# Redesigning a nanobody against a Gamasina cystatin domain-containing protein

The target is a cystatin domain-containing protein from Gamasina.

Target sequence: MSIFVCFTIYLGQLKRRMHMLWLVIAAALLVLAETRKLHGAPEEVAVENALINEVAHYAVENHPGDTLEDGYFDALESIISAENQLVAGTLYTLKLRVGPSGCPLKGVFDRQRCKVKASAASRQCTAKVHVQVWMKPQNAVTHWQCE

Starting nanobody, with both chains numbered sequentially: QVQLQESGGGLVQAGGSLRLSCAASGSIFLINSMGWYRQAPGKEREFVAGITDGGSADYADSVKGRFTISRDNAKNTVYLQMNSLKPEDTAVYYCAVISGPLIRLGGILIIRVSYWGQGTQVTVSS

Modelled complex:
Amino acid sequence: MSIFVCFTIYLGQLKRRMHMLWLVIAAALLVLAETRKLHGAPEEVAVENALINEVAHYAVENHPGDTLEDGYFDALESIISAENQLVAGTLYTLKLRVGPSGCPLKGVFDRQRCKVKASAASRQCTAKVHVQVWMKPQNAVTHWQCE
Amino acid sequence: QVQLQESGGGLVQAGGSLRLSCAASGSIFLINSMGWYRQAPGKEREFVAGITDGGSADYADSVKGRFTISRDNAKNTVYLQMNSLKPEDTAVYYCAVISGPLIRLGGILIIRVSYWGQGTQVTVSS
Repeated sequence: MSIFVCFTIYLGQLKRRMHMLWLVIAAALLVLAETRKLHGAPEEVAVENALINEVAHYAVENHPGDTLEDGYFDALESIISAENQLVAGTLYTLKLRVGPSGCPLKGVFDRQRCKVKASAASRQCTAKVHVQVWMKPQNAVTHWQCE
Repeated sequence: QVQLQESGGGLVQAGGSLRLSCAASGSIFLINSMGWYRQAPGKEREFVAGITDGGSADYADSVKGRFTISRDNAKNTVYLQMNSLKPEDTAVYYCAVISGPLIRLGGILIIRVSYWGQGTQVTVSS
């Protein structure tokens, strides 16, 4: 058997292996592209939107972190901006103004009654709320950070 | 906005039973916990029972062993089974949407109420 015939067979096998590798890479890239199509781009939402108001209040009331200092409940003052994004459910990203309410921790917080005190210093906070209606719990504050 | 509708109140003799229901409706279901409060004439509104969406329940000491809270998440409805009723249980009972964890600090229950129901009267005659 000539050296030329063995070398041609070897190159043919190598070419097949490289072709299969490119097919696997292309399939992987196609899967990644399909996965990205399952996620929507972030979209701005009007801060007056009733759903955004509910999500903002939820974020203030349910966020993880130091919540029991200074003896008063925090309350939502205003919503600066809001975005939503489709990511296996809905991810809300909010910029909020938050401050201490007139409601002491010894009492009960009441969303309709406990407003930010007019003379109180407020702060800007960023929140993310992930809503997955098939999960328990359905809602989670996944990010909370204040200035 | 969330609306809460209570039902099942009424007049009952001491030792009797009632079952309260509260259905939640509205534009969004950001509801983790629900519960019941009551207010007797001339008294402050007080916590009765609460339940998380996972089914963990907590009760005021005055009702433990007599009242049972339960929840149907598919219907967004909470129930209060009230047994062995006493005249001191006479009050307006309010359904509530509760935010955050149910935490006790120094024996004080830390509670956030997002929404109140309209209330249902329970009257227990001697």

All structures and binding effects here are computed predictions, not measurements.

## F29H+S99T+I108T

What does F29H+S99T+I108T do? It is expected to hurt badly, and no reliable binding pose emerges. Of the original binder residues, S99 hydrogen-bonds to target E61, F29 only grazes the target, and I108 makes no lasting contact. Threonine keeps serine's hydroxyl, so these contacts offer no obvious explanation.

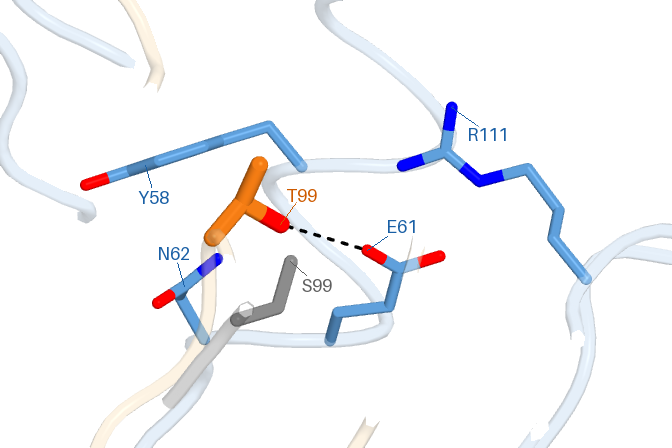
S99T near target Y58, E61, N62 and R111, with the old side chain gray, the new one orange and target residues blue. These views use one predicted model apiece and draw its polar contacts as dashes; the description keeps to bonds found in a majority of the models.

## F29G+L105I

How does F29G+L105I fare? Predicted binding hardly changes, so the starting sequence remains the working design. Binder F29 only brushed target Q138 and N139, and glycine brushes target L51 instead. Binder position 105 loses a faint touch on target L68. Neither original side chain seems essential here.

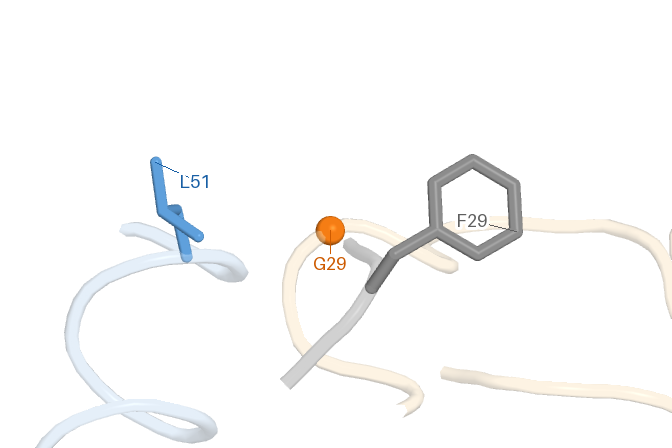
F29G beside target L51.

## S114K+Y115S

What happens with S114K+Y115S? The modelled interaction gets much weaker, with no dependable pose. In the binder's CDR3 loop, S114 hydrogen-bonded to target E61 and R111, and Y115 to target E54 and R111. Serine probably cannot match tyrosine's reach, while lysine may bring a positive charge too near the target's arginine.

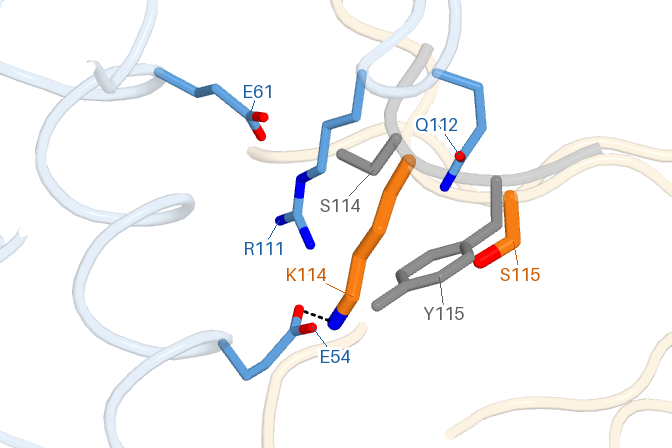
S114K+Y115S with target E54, E61, R111 and Q112.

## L30G+V113I+S114R

Does L30G+V113I+S114R help or hurt? It is expected to hurt. Glycine removes binder L30's packing against target helix residues E54, V55 and Y58, though binder F29 steps in. Binder R114 trades serine's hydrogen bonds for a salt bridge to target E54, but repulsion from target R111 may offset that gain. Binder I113 keeps the existing backbone bonds.

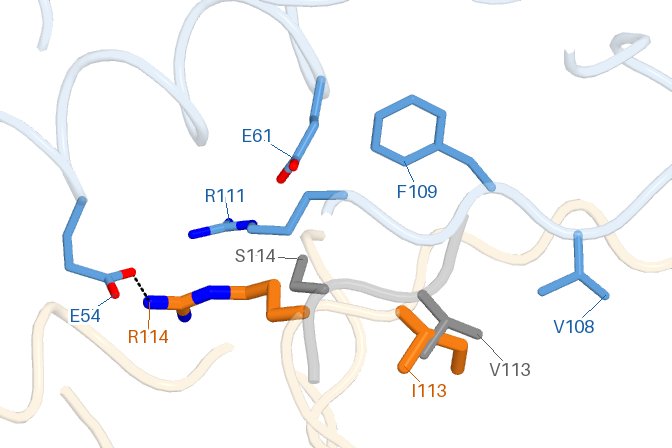
V113I+S114R among target E54, E61, V108, F109 and R111.

## D53K+G100Y+R112L

What comes of D53K+G100Y+R112L? Predicted binding falls sharply, leaving the pose uncertain. Binder R112 lay against target E61, F73 and F109, an acidic and aromatic patch that plausibly suits arginine better than leucine. The other swaps reverse a charge beside target P137 and add bulk where the binder's backbone bonded to target N62. Any could contribute.

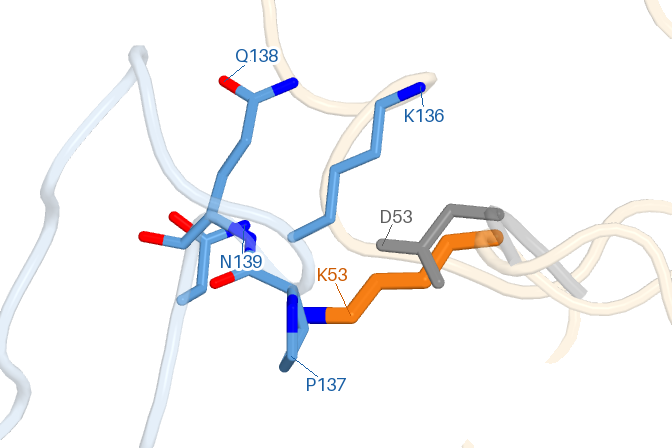
D53K laid onto the earlier pose, near target K136, P137, Q138 and N139.

## L30I+S99V

Where does L30I+S99V lead? The modelled interaction gets weaker and the pose shifts. Binder I30 rests on target Q138 instead of the helix. Binder V99 packs against target Y58 but lacks the hydroxyl that bonded to target E61. Either lost contact could matter, as could the lost hydrogen bonds from binder N32 and G100.

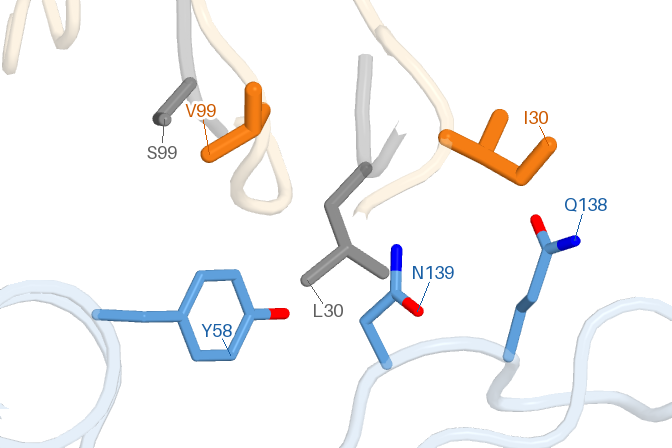
L30I+S99V near target Y58, Q138 and N139, with the old binder laid onto the new pose.

## D53F+G100R

What about D53F+G100R? The pair is expected to hurt greatly, and yields no convincing pose. Binder D53 sat against target P137, while binder G100 bonded through its backbone to target N62. Glycine allows backbone shapes that other residues resist, which might explain the trouble with both arginine and tyrosine, but both variants also replace D53.

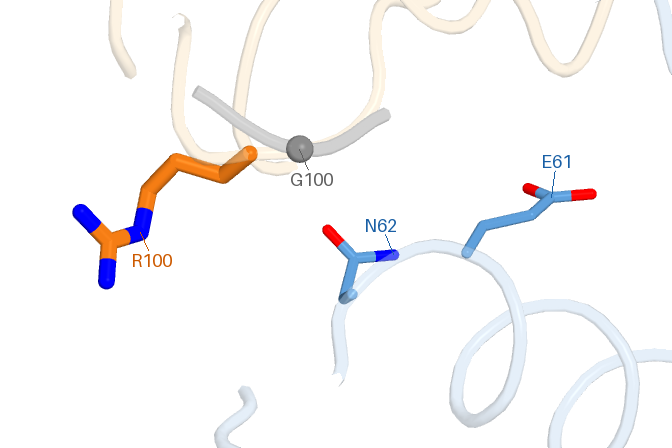
G100R beside target E61 and N62.

## N32L+D53W+I111V

How does N32L+D53W+I111V compare? Its modelled interaction is far weaker, with no settled pose. Leucine cannot reproduce binder N32's hydrogen bond to target Y58, and tryptophan may crowd target P137. Binder I111 paired with target F109 through the backbone, which valine could in principle still do.

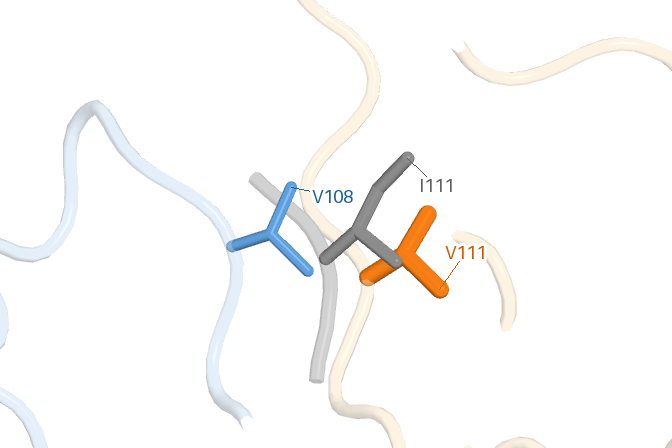
I111V beside target V108.

## L105R+V113I

What is the effect of L105R+V113I? It is expected to help, and both swaps enter the working design. Binder R105 packs against target L68, which leucine only grazed, perhaps thanks to arginine's longer reach. Binder I113 keeps the backbone bonds to target F109 and R111 while offering target V108 a larger hydrophobic group. Neither swap can be credited alone.

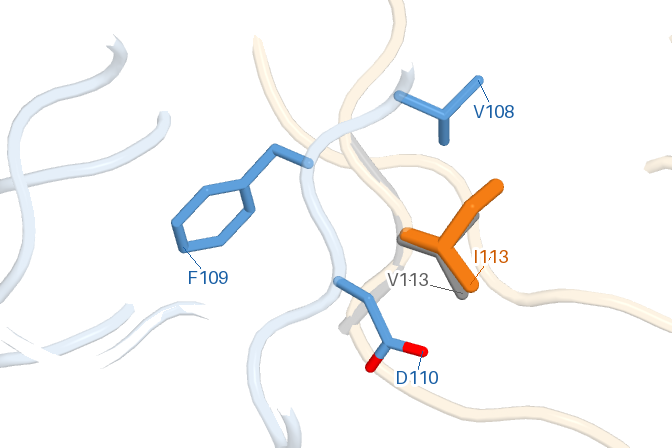
V113I with target V108, F109 and D110.

## L30V+S99T+P101T

What does L30V+S99T+P101T do to the working design? The modelled interaction weakens greatly. Binder V30 leaves the helix for target Q138, and binder F29 takes its place. Binder T99 lacks serine's bond to target E61. Binder position 101 still just skims target N62, though losing proline may loosen the loop.

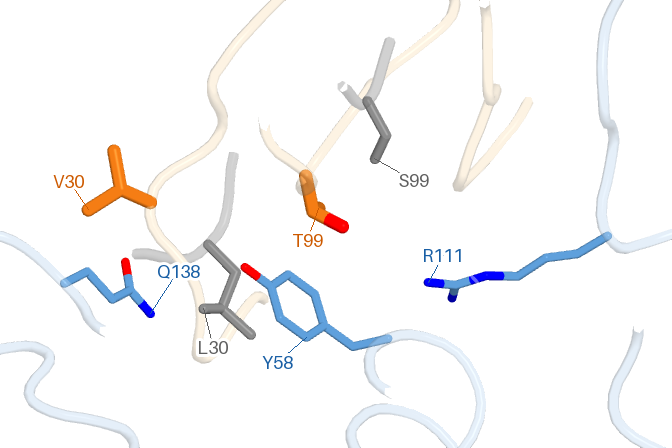
L30V+S99T near target Y58, R111 and Q138, with the old binder laid onto the new pose.

## S99T+P101T

And S99T+P101T on its own? Predicted binding again drops steeply, this time without a credible pose, so the loss does not require L30V. Binder S99 bonded to target E61, whereas P101 hardly met the target. If proline matters, it probably does so by shaping CDR3.

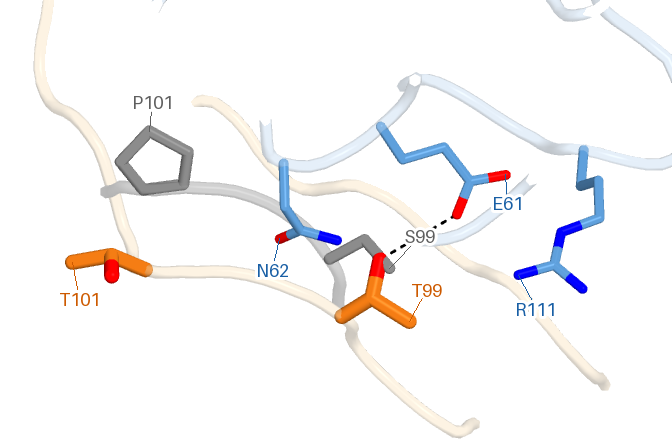
S99T+P101T near target E61, N62 and R111.

## L30V+S99T

How does L30V+S99T turn out? It too is expected to hurt badly, even with proline retained, and its pose is unresolved. Both swaps put a branch next to the backbone at positions facing the target helix, possibly disturbing binder L30's packing and S99's hydrogen bond together.

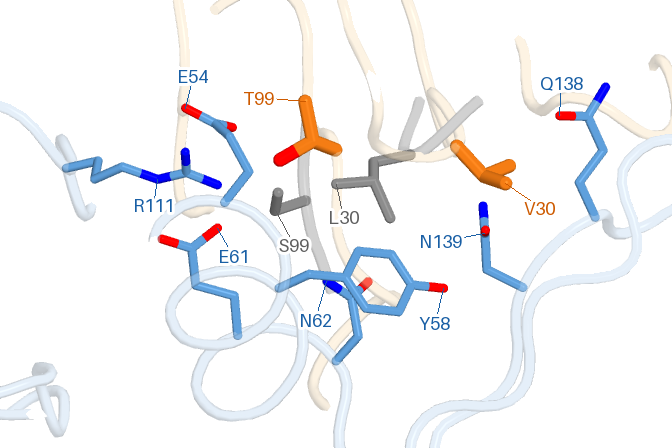
L30V+S99T laid onto the earlier pose, with target residues including E54, Y58, E61 and N62.

## T52N+I98N+S99T

What follows from T52N+I98N+S99T? The modelled interaction gets stronger, and all three swaps are carried forward. Binder T99 keeps the bond to target E61, adds one to target N62 and packs against target Y58, a good match for threonine's hydroxyl and methyl groups. Binder N98 only brushes target E61, and N52 makes no lasting contact.

The gain comes despite binder N32 losing its bond to target Y58. Since every earlier variant with S99T fared badly, context seems decisive. The neighbouring I98N may help seat the threonine, but no variant isolates that effect.

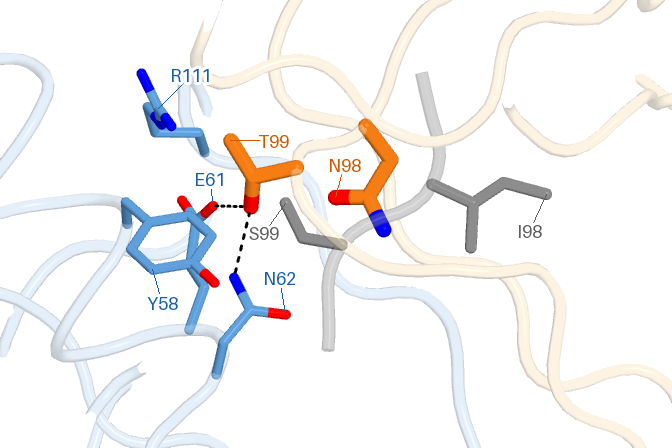
I98N+S99T with target Y58, E61, N62 and R111.

## L30V+A57T+P101T

Which way does L30V+A57T+P101T go? Computed binding is much weaker, with no trustworthy pose. Of these binder positions, only L30 held steady contacts, with target E54, V55 and Y58. Shortening it may cost packing, but indirect effects from the other swaps are also possible.

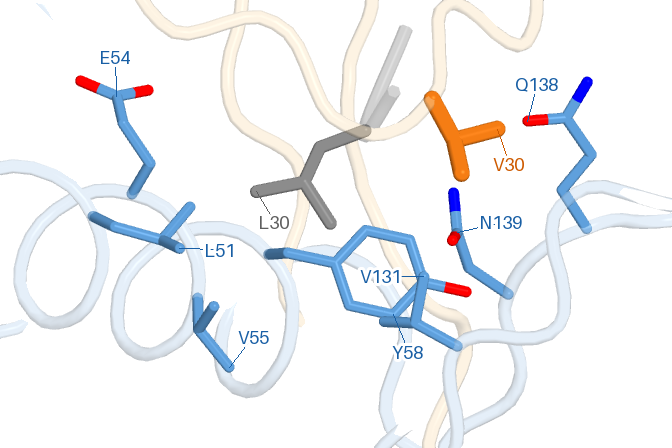
L30V laid onto the earlier pose, with target residues including E54, V55 and Y58.

## L30V+P101T

What does L30V+P101T do without A57T? It is still expected to hurt severely, and the pose remains uncertain. A57T is therefore not needed for the loss. Less reach toward the target helix and a looser CDR3 are both plausible causes.

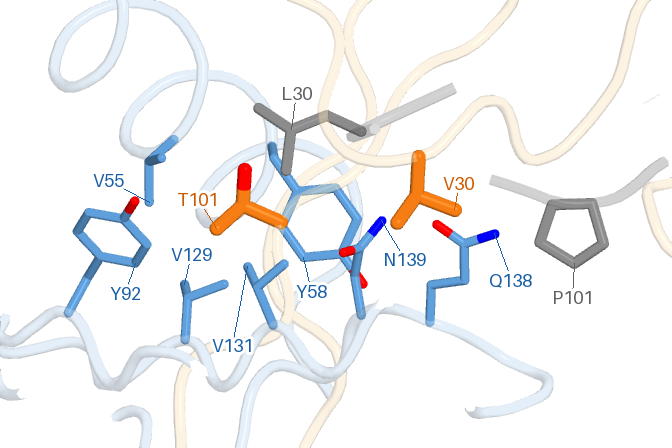
L30V+P101T laid onto the earlier pose, with target residues including V55, Y58 and V131.

## D53S+R112Y+Y115S

How does D53S+R112Y+Y115S perform? The modelled interaction gets far weaker, and no clear pose appears. Binder R112 bonded to target E61's backbone and lay against target F73 and F109, while binder Y115 bonded to target E54 and R111. Replacing these seems likelier to matter than replacing binder D53, which only grazed target K136.

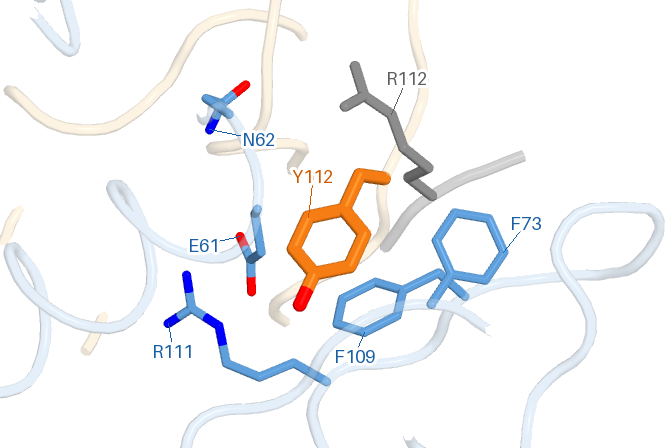
R112Y laid onto the earlier pose, near target E61, N62, F73, F109 and R111.

## L30V+G54D+I103R

What does L30V+G54D+I103R bring? Predicted binding stays about level, and the working design is unchanged. Binder V30 retains target Y58 but loses target E54 and V55, while binder F29 moves onto all three. That may compensate here, although the same move did not rescue earlier variants. Binder D54 and R103 make no stable contacts, so their role is unclear.

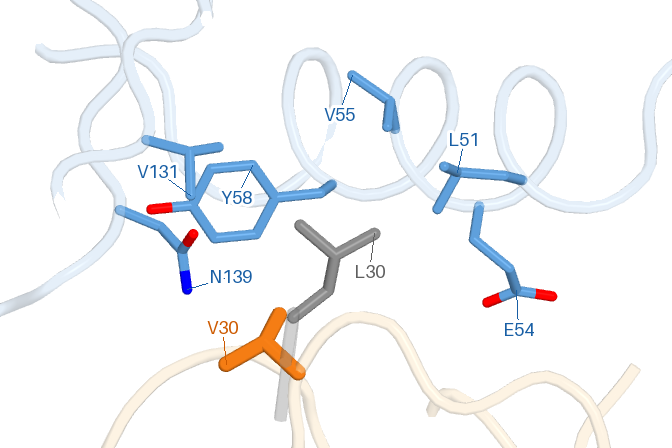
L30V among target L51, E54, V55, Y58, V131 and N139.

## T52N+I98N+S99T+L105R+V113I

The best design overall carries these five swaps. Its predicted binding is far stronger than the starting nanobody's, though the modelled interface is only moderately certain.

Final sequence: QVQLQESGGGLVQAGGSLRLSCAASGSIFLINSMGWYRQAPGKEREFVAGINDGGSADYADSVKGRFTISRDNAKNTVYLQMNSLKPEDTAVYYCAVNTGPLIRRGGILIIRISYWGQGTQVTVSS

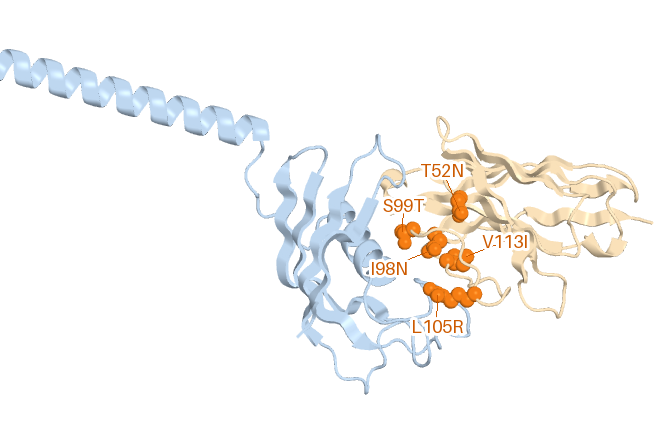
The final complex, with the target pale blue, the binder pale orange and side chains changed from the start as orange spheres.

## What this target wants

Along the target helix, the predictions favor hydrophobic packing alongside small hydrogen-bonding groups. Leucine at binder position 30 covers target E54, V55 and Y58. Threonine at binder position 99, accompanied by N52 and N98, engages target Y58, E61 and N62, while binder S114 offers another hydroxyl to target E61.

They also favor pairing the backbone of binder I111 and I113 with the target loop at F109 and R111. Around that pairing, large side chains do the work: binder R112 lies against target F73 and F109, binder Y115 bonds to target E54 and R111, and binder W116 bonds to target D110. Binder R105 and I113 are favored as a pair.

The predictions argue against bulk at binder position 100, positive charge at 114, and replacing D53, P101, R112 or Y115. Changing L30 usually accompanies a loss too. These cautions all come from combined swaps, and as S99T shows, a swap's predicted value can depend on what changes with it.